Engineer: Which surface does this 77-residue minibinder cover? Its target is a Burkholderiaceae protein, the transcriptional regulator AbiEi antitoxin N-terminal domain-containing protein.

Target: MSNRTVQRLMQESRRGHPVDSGQLRQMGISVALAAHMVRSGWLQRLSQGVYLLTGDTPTRDGSIAYLTRRIAGLHVGGKTALAWQGVRHNIAFREKVVLWGQKPYRIPSWVGQHLAYSFQTTSLFDNDLPYDRGLKPLPAGDPEVKVSVPERAILELASDIGKGQSLEEASHLSAGLRNLRADVLDEFLGHCHRVKVIRLVRDLGREADFAWARGLQKHVERLGAGTRWSNQTKNGRITLKPE

Starting binder: MEERLREARRRLREMGEGMSLEEVERLFERFLDEIPRLFEELEREGPSEEEIKRFFRAFFDLKDLFREIIREKKAQQ

Predicted structure:
């Protein structure tokens, strides 16, 4: 192994962050050399073309960073994004990390061995909104882990209601969202093509009597009355009637 | 080998507060420049898996301390 190859590998490796064959190739490490390093006990292989230094284990952020390189638009969203930004710390021990992305992807099994997650690919926005709008790393977070801003995350939370997300918990989380920026929220809602989501965001904000909820009816009206939507909860049936 | 890295980490912890950002960055670069030699020395010994793990642990403990100190000093600027 050359001086520059070893130096780059050790310099660029981070604990808990798997490297793929493409990254290794940029460091001068061919597939053949990587296979030799695995046989010699310097690397472990997590899946085809994915490696860690011996003795390491994938971390939450390292696993998400890996997925970000593989999945277009991969980010932390919904209630996880809200919790990580201090809206309210009520995540149960070992609660799933909510991940979103543009397209379905077969996530390798080793990710699930080290990270409890859900993965959503529901289309929320029209094609005029860049998919990365409102996605950014947290200041103290991993730079490769993108997180939805709160204004995007509340739409993602609302989308999950009835798909494993309870209305009761969503209402509780939403009570901490007094300071959403109305202009930013209007941008996301104006591009949202899911009337169910728009109506739920409006209703969550109205329940909490937040100022930003007062101006949202225009977004519901833009998409028309919508269809009747209902979902069974442990406290009874939730119904959104046509408006 | 891992003992040399642990001693270097101890010294960095003791001296790092008194160093400028530029001094720490230069020391980090010198540390990184030594990696090929350290790796070659360990590889020649035909190390066990446990020896490799101990080497990587000591290496990343020192690397992470460098990064922590640099981050802290940049935040002070």
């Amino acid at each position: 192994m050359s001086n520059r190859t070893v130096q780059r590998l050790m310099q660029e490796s981070r604990r808990g962050h798997p490297v793929d064959s493409g990254q290794l190739r940029q460091m001068g490490i061919s597939v053949a050399l990587a296979a030799h390093m695995v046989r010699s006990g310097w690397l472990q292989r997590l899946s085809q073309g994915v490696y860690l230094l011996t003795g390491d284990t994938p971390t939450r952020d390292g696993s998400i960073a890996y997925l970000t390189r593989r999945i277009a638009g991969l980010h932390v969203g919904g209630k996880t994004a809200l919790a990580w930004q201090g809206v309210r710390h009520n995540i149960a021990f070992r609660e799933k990390v909510v991940l979103w992305g543009q397209k379905p992807y077969r996530i390798p099994s080793w990710v699930g061995q080290h990270l409890a997650y859900s993965f959503q690919t529901t289309s929320l926005f029209d094609n005029d909104l860049p998919y990365d709008r409102g996605l950014k790393p947290l200041p103290a977070g991993d730079p490769e882990v993108k997180v939805s801003v709160p204004e995007r995350a509340i739409l993602e939370l609302a989308s999950d209601i009835g798909k494993g997300q309870s209305l009761e918990e969503a209402s509780h989380l939403s009570a901490g969202l007094r300071n959403l920026r109305a202009d930013v929220l209007d941008e996301f809602l104006g591009h949202c093509h899911r009337v169910k989501v728009i109506r739920l965001v409006r209703d969550l904000g109205r329940e909490a009597d937040f100022a930003w909820a007062r101006g949202l009816q225009k977004h519901v009206e833009r998409l028309g009355a919508g269809t009747r939507w209902s979902n069974q909860t442990k406290n009874g049936r939730i119904t959104l009637k046509p408006e | 080998m891992e003992e040399r890295l642990r001693e270097a980490r101890r010294r960095l912890r003791e001296m790092g507060e008194g160093m400028s950002l530029e001094e720490v960055e230069r020391l980090f670069e010198r540390f990184l420049d030594e990696i090929p030699r350290l790796f070659e020395e360990l590889e020649r010994e035909g190390p066990s898996e446990e020896e490799i793990k101990r080497f990587f642990r000591a290496f990343f403990d020192l690397k992470d301390l460098f990064r922590e100190i640099i981050r802290e000093k940049k935040a002070q600027q």

Analyst: The binder's second and third helices cover a nonpolar patch formed by target Val6, Met10, Trp42 and Leu53, flanked by the target's N-terminus and Arg15. Every structure and binding effect here is a computed estimate, and none is measured.

Engineer: True or false: the first step, Pro36→Gln/Phe39→Leu/Pro47→Met/Asp61→Pro, strengthens predicted binding.

Analyst: False; it gets far weaker, so the starting design remains the current lead. Originally, binder Pro36 rests against target Asn3 and Gln7, Phe39 and Pro47 touch target Trp42, and Asp61 pairs with target Arg15. The variant cannot be placed reliably, so its contacts are unknown. A proline inside the third helix may contribute by disrupting backbone hydrogen bonds.

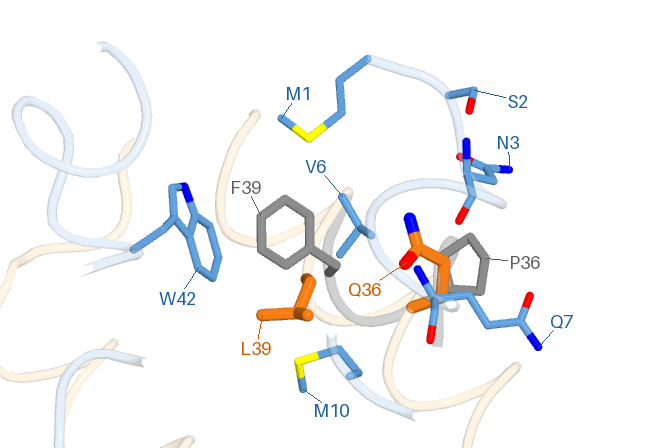
Pro36→Gln/Phe39→Leu near target Asn3, Gln7 and Trp42, with old side chains gray, new ones orange and target residues blue. These views use one predicted model apiece and draw its polar contacts as dashes; a bond that most other predictions lack is treated as absent in the text.

Engineer: Does Glu40→Tyr make this a weaker binder?

Analyst: No, a stronger one is predicted, and it becomes the current lead. Glu40, on the binder's second helix, has no consistent partner. Tyrosine hydrogen-bonds to the backbone of target Met1 and Ser2 and lies against Asn3 and Val6. Its ring and hydroxyl probably suit this partly polar edge.

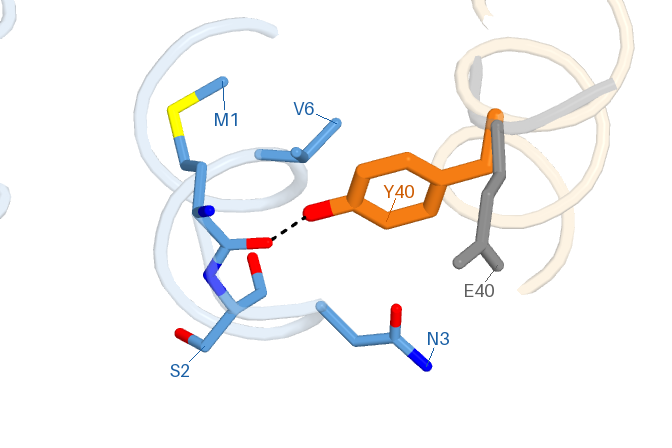
Glu40→Tyr beside target Met1, Ser2, Asn3 and Val6.

Engineer: Does Phe60→Arg improve complementarity at the interface?

Analyst: No, predicted binding worsens greatly. From the binder's third helix, Phe60 covers target Ser13, Arg14, Arg15 and Leu53. Arginine reaches target Asp56 but keeps only Arg15 of those partners. Leaving Leu53 and bringing two positive charges together are the likely costs.

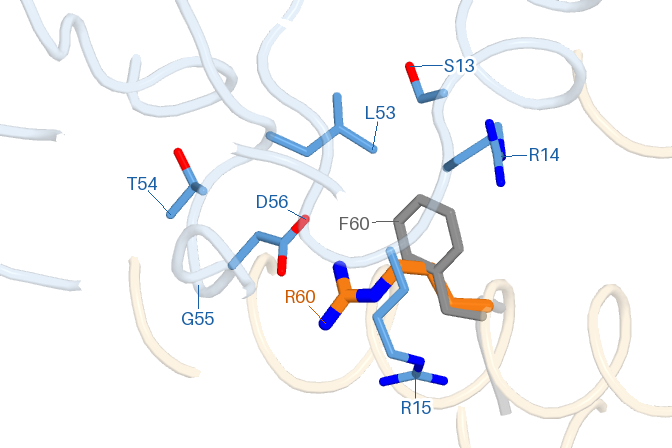
Phe60→Arg among target Arg15, Leu53 and Asp56.

Engineer: In the model, does Asp33→Ser/Pro36→Asp/Ile52→Arg/Phe60→Arg tighten or loosen the complex?

Analyst: It loosens it. Binder Ser33 loses the hydrogen bond to target Gln7, while Asp36 and Arg52 add bonds to the target backbone where their predecessors only made packing contacts. Arg60 now forms a salt bridge with target Asp56 and retains Leu53, but binder Tyr40 leaves target Asn3 and Val6. The new polar contacts apparently do not repay the losses.

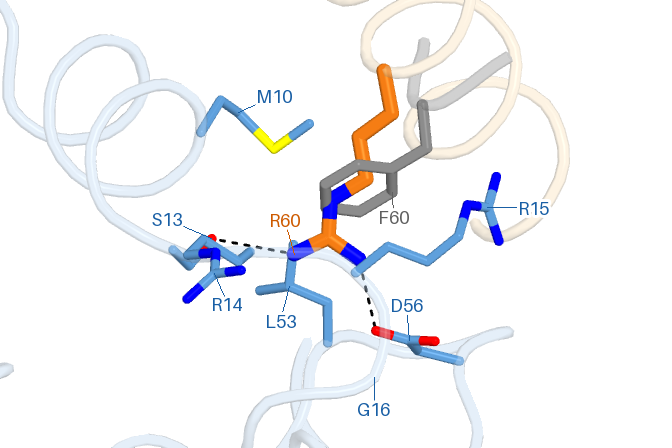
Phe60→Arg with target Ser13, Arg15, Leu53 and Asp56.

Engineer: True or false: Ile52→Leu/Phe56→Leu strengthens binding.

Analyst: False; modelled binding gets much weaker. On the binder's third helix, position 52 loses target Thr54, and position 56 loses target Met10 and Leu53. Both still touch target Trp42. Leucine preserves nonpolar character but probably cannot span the patch as a ring does, though the two mutations are not separated here.

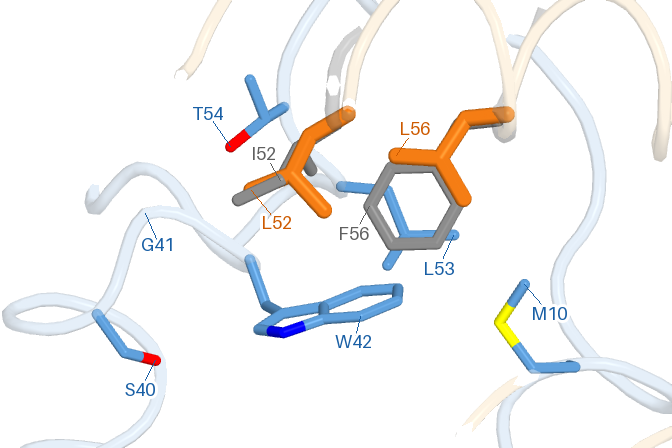
Ile52→Leu/Phe56→Leu near target Met10, Trp42, Leu53 and Thr54.

Engineer: Does Phe39→Leu/Tyr40→Gln/Glu49→Lys/Asp61→Ser make the binder weaker?

Analyst: Yes, weaker in the prediction. Binder Leu39 trades target Met1 for Asn3, Gln7 and Met10, and Lys49 keeps the contact with target Thr54. However, Gln40 gives up tyrosine's bonds to the target's N-terminus, and Ser61 loses the salt bridge to target Arg15. Either loss could contribute.

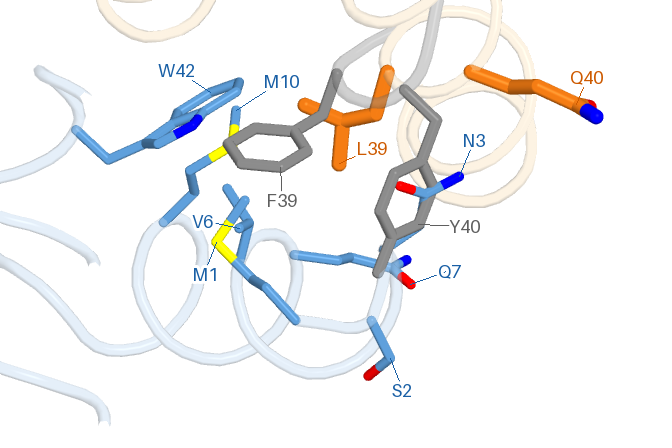
Phe39→Leu/Tyr40→Gln beside target Met1, Asn3, Val6 and Trp42.

Engineer: Does Phe39→Tyr/Glu43→Lys/Phe56→Lys/Phe60→Arg improve the fit to the target?

Analyst: No, computed binding is far worse, and no dependable arrangement emerges. In the current lead, binder Phe39, Glu43 and Phe56 all meet target Trp42, and Phe60 covers target Leu53. Putting charges on this nonpolar surface is plausibly costly, but there are no reliable new contacts to check that against.

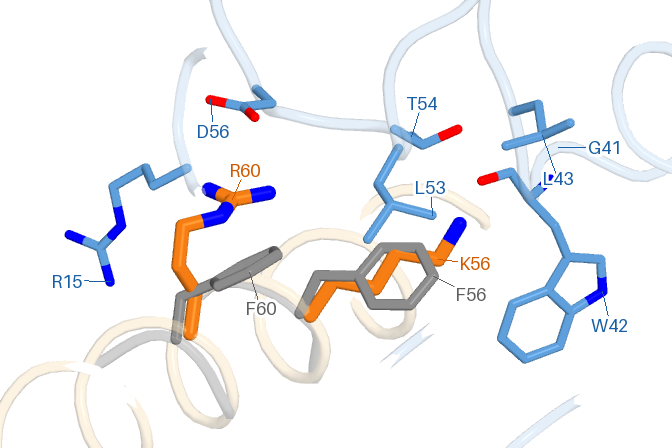
Phe56→Lys/Phe60→Arg laid onto the earlier design's pose, near target Arg15, Trp42 and Leu53.

Engineer: Does Glu43→Met/Asp61→Ile tighten or loosen the modelled complex?

Analyst: It loosens it greatly. Binder Glu43 lies against target Trp42, whereas methionine only grazes Ser40. Ile61 has no charge to pair with target Arg15. Binder Phe39 and Tyr40 also lose their contacts with target Met1, suggesting a shift that spreads beyond the mutated sites.

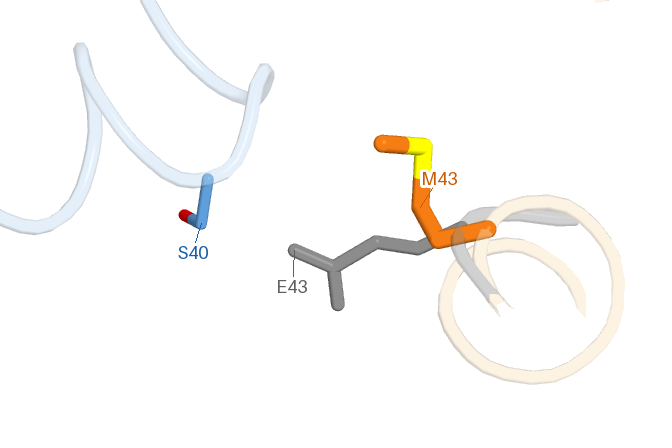
Glu43→Met near target Ser40, with the old binder laid onto the new pose.

Engineer: True or false: Asp33→His/Pro36→Arg/Phe56→Met/Lys63→Asn strengthens binding.

Analyst: False; it is predicted to be far weaker. Binder His33 loses the hydrogen bond to target Gln7, though Arg36 makes one, and Met56 keeps phenylalanine's partners. Binder Lys63 bonds to the backbone of target Met10, Gln11 and Ser13, where a helix ends, while Asn63 holds nothing consistently. Asparagine is probably too short, although its share of the loss is unknown.

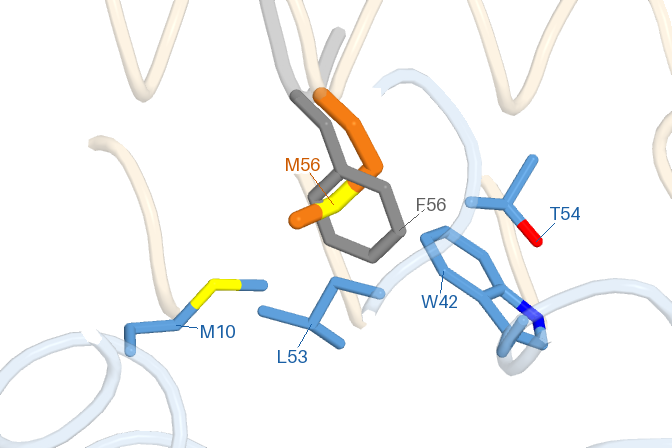
Phe56→Met among target Met10, Trp42, Leu53 and Thr54.

Engineer: Does Ile52→Ala make this a weaker binder?

Analyst: Yes, much weaker by prediction. Binder Ile52 touches target Gly41, Trp42 and Thr54, and alanine loses only Gly41. The smaller side chain may leave a gap, but the contacts alone do not explain so large a drop.

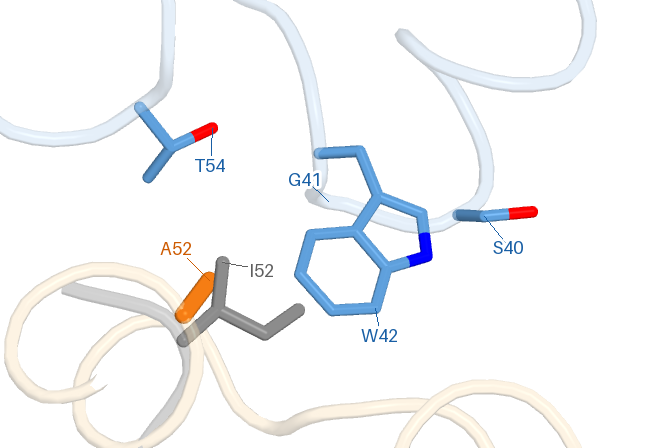
Ile52→Ala beside target Gly41, Trp42 and Thr54.

Engineer: Does Phe39→Trp/Phe56→Tyr improve complementarity?

Analyst: Yes, predicted binding improves, and both mutations join Tyr40 in the current lead. Binder Trp39 presents a larger ring to the same target residues, Met1, Val6 and Trp42. Tyr56 retains target Met10, Trp42, Leu53 and Thr54 and adds a hydrogen bond to Trp42's backbone. The extra surface, the new bond or both may be responsible.

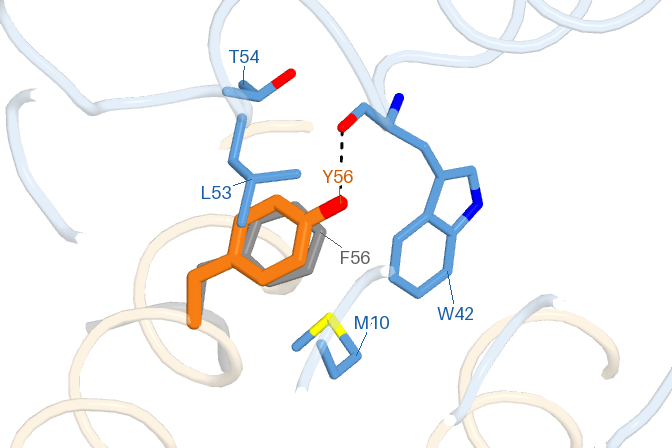
Phe56→Tyr among target Met10, Trp42, Leu53 and Thr54.

Engineer: In the model, does Trp39→Gln tighten or loosen the complex?

Analyst: It loosens it sharply. Glutamine still touches target Val6 and Trp42 but loses Met1, and binder Glu43 also leaves target Trp42. A flexible polar side chain seems a poor substitute for a broad ring among these nonpolar neighbours.

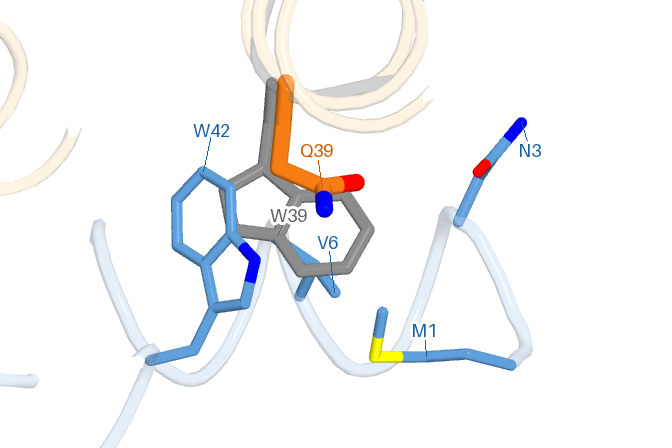
Trp39→Gln near target Met1, Val6 and Trp42.

Engineer: True or false: Asp33→His/Trp39→Val/Tyr56→Gln/Phe60→Gln strengthens binding.

Analyst: False; expected binding is far weaker. Binder His33 loses target Gln7, Val39 keeps only target Val6, and Gln60 only target Arg15. Gln56 retains much of tyrosine's packing and adds bonds to the backbone of target Thr54 and Gly55. Those bonds apparently cannot make up for the missing aromatic surface.

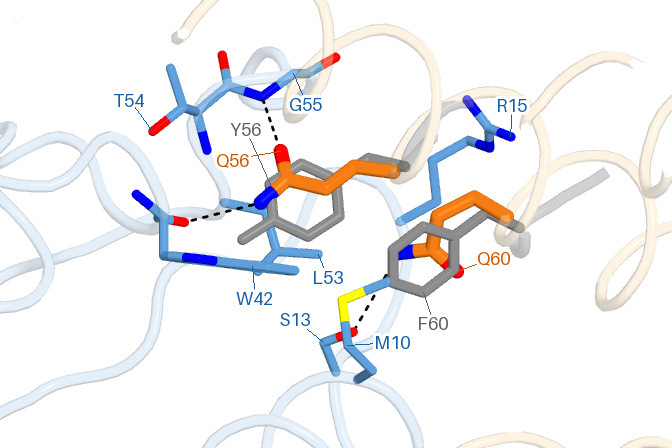
Tyr56→Gln/Phe60→Gln with target Arg15, Trp42, Leu53 and Thr54.

Engineer: Does Leu32→Lys/Lys53→Ser/Leu62→Val/Lys63→Arg make the binder weaker?

Analyst: No, stronger in the model, and all four enter the current lead. Binder Lys32 keeps leucine's contact with target Gln11 and adds a backbone hydrogen bond with Gln7. Ser53 largely withdraws from target Thr54 and Gly55, and position 62 has no consistent partner before or after. Arg63 holds the same target backbone sites as lysine, and its guanidinium may suit those carbonyls well. Binder Ile35 also gains target Val6, Gln7 and Gln11. No single mutation can be credited.

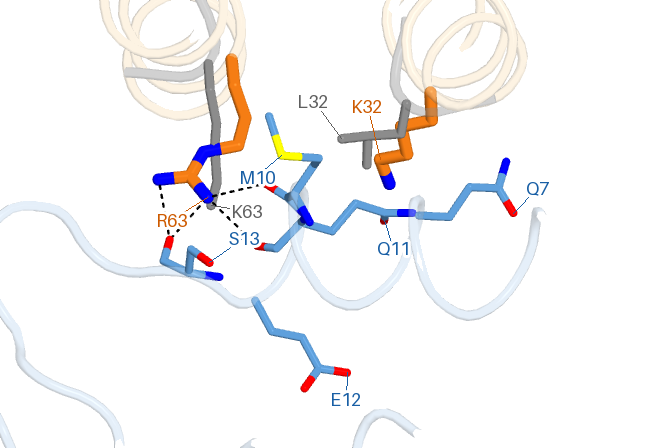
Leu32→Lys/Lys63→Arg beside target Gln7, Met10, Gln11 and Ser13.

Engineer: Does Glu43→Lys/Phe55→Leu improve the fit at the interface?

Analyst: No, predicted binding worsens greatly. Binder Lys43 leaves target Trp42 and only brushes Met1, while Leu55 loses phenylalanine's contacts with target Met10 and Trp42. Binder Trp39 also parts from target Leu9 and Met37. Together, the mutations probably thin the packing over the central patch.

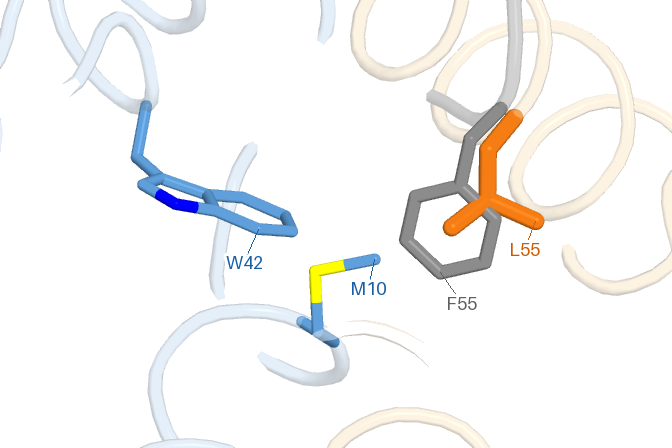
Phe55→Leu near target Met10 and Trp42.

Engineer: Which design comes out best overall?

Analyst: The one carrying Leu32→Lys/Phe39→Trp/Glu40→Tyr/Lys53→Ser/Phe56→Tyr/Leu62→Val/Lys63→Arg. Its predicted binding is far better than the start's, and its interface is modelled with confidence.

Final binder: MEERLREARRRLREMGEGMSLEEVERLFERFKDEIPRLWYELEREGPSEEEISRFYRAFFDVRDLFREIIREKKAQQ

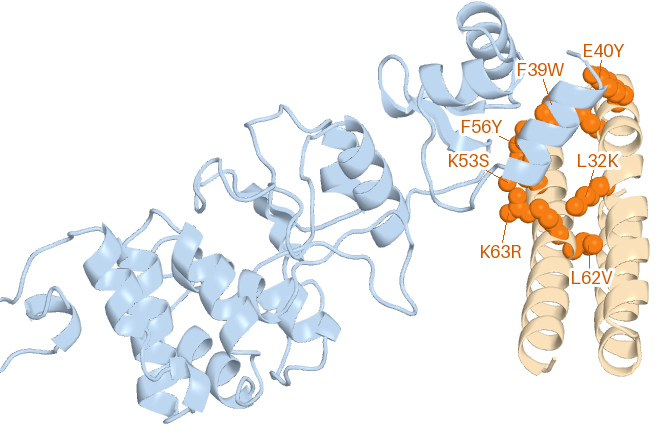
The final complex, with the target pale blue, the binder pale orange and side chains that differ from the start as orange spheres.

Engineer: What does this target want from a binder?

Analyst: The predictions favor large aromatic side chains over target Val6, Met10, Trp42 and Leu53. Binder Trp39, Phe55, Tyr56, Phe59 and Phe60 supply them, supported by Ile35 and Ile52. Single mutations give the clearest evidence for Trp39, Tyr40, Ile52 and Phe60.

They also favor hydrogen bonds to the target backbone that come with packing intact, as from binder Tyr40 and Tyr56. Combined mutations suggest keeping a long, positive side chain at binder position 63, Glu43 against target Trp42, and Asp61 paired with target Arg15.

They disfavor shrinking the central side chains, exchanging rings for charged or flexible polar groups, and placing a positive charge at binder position 60, beside target Arg15.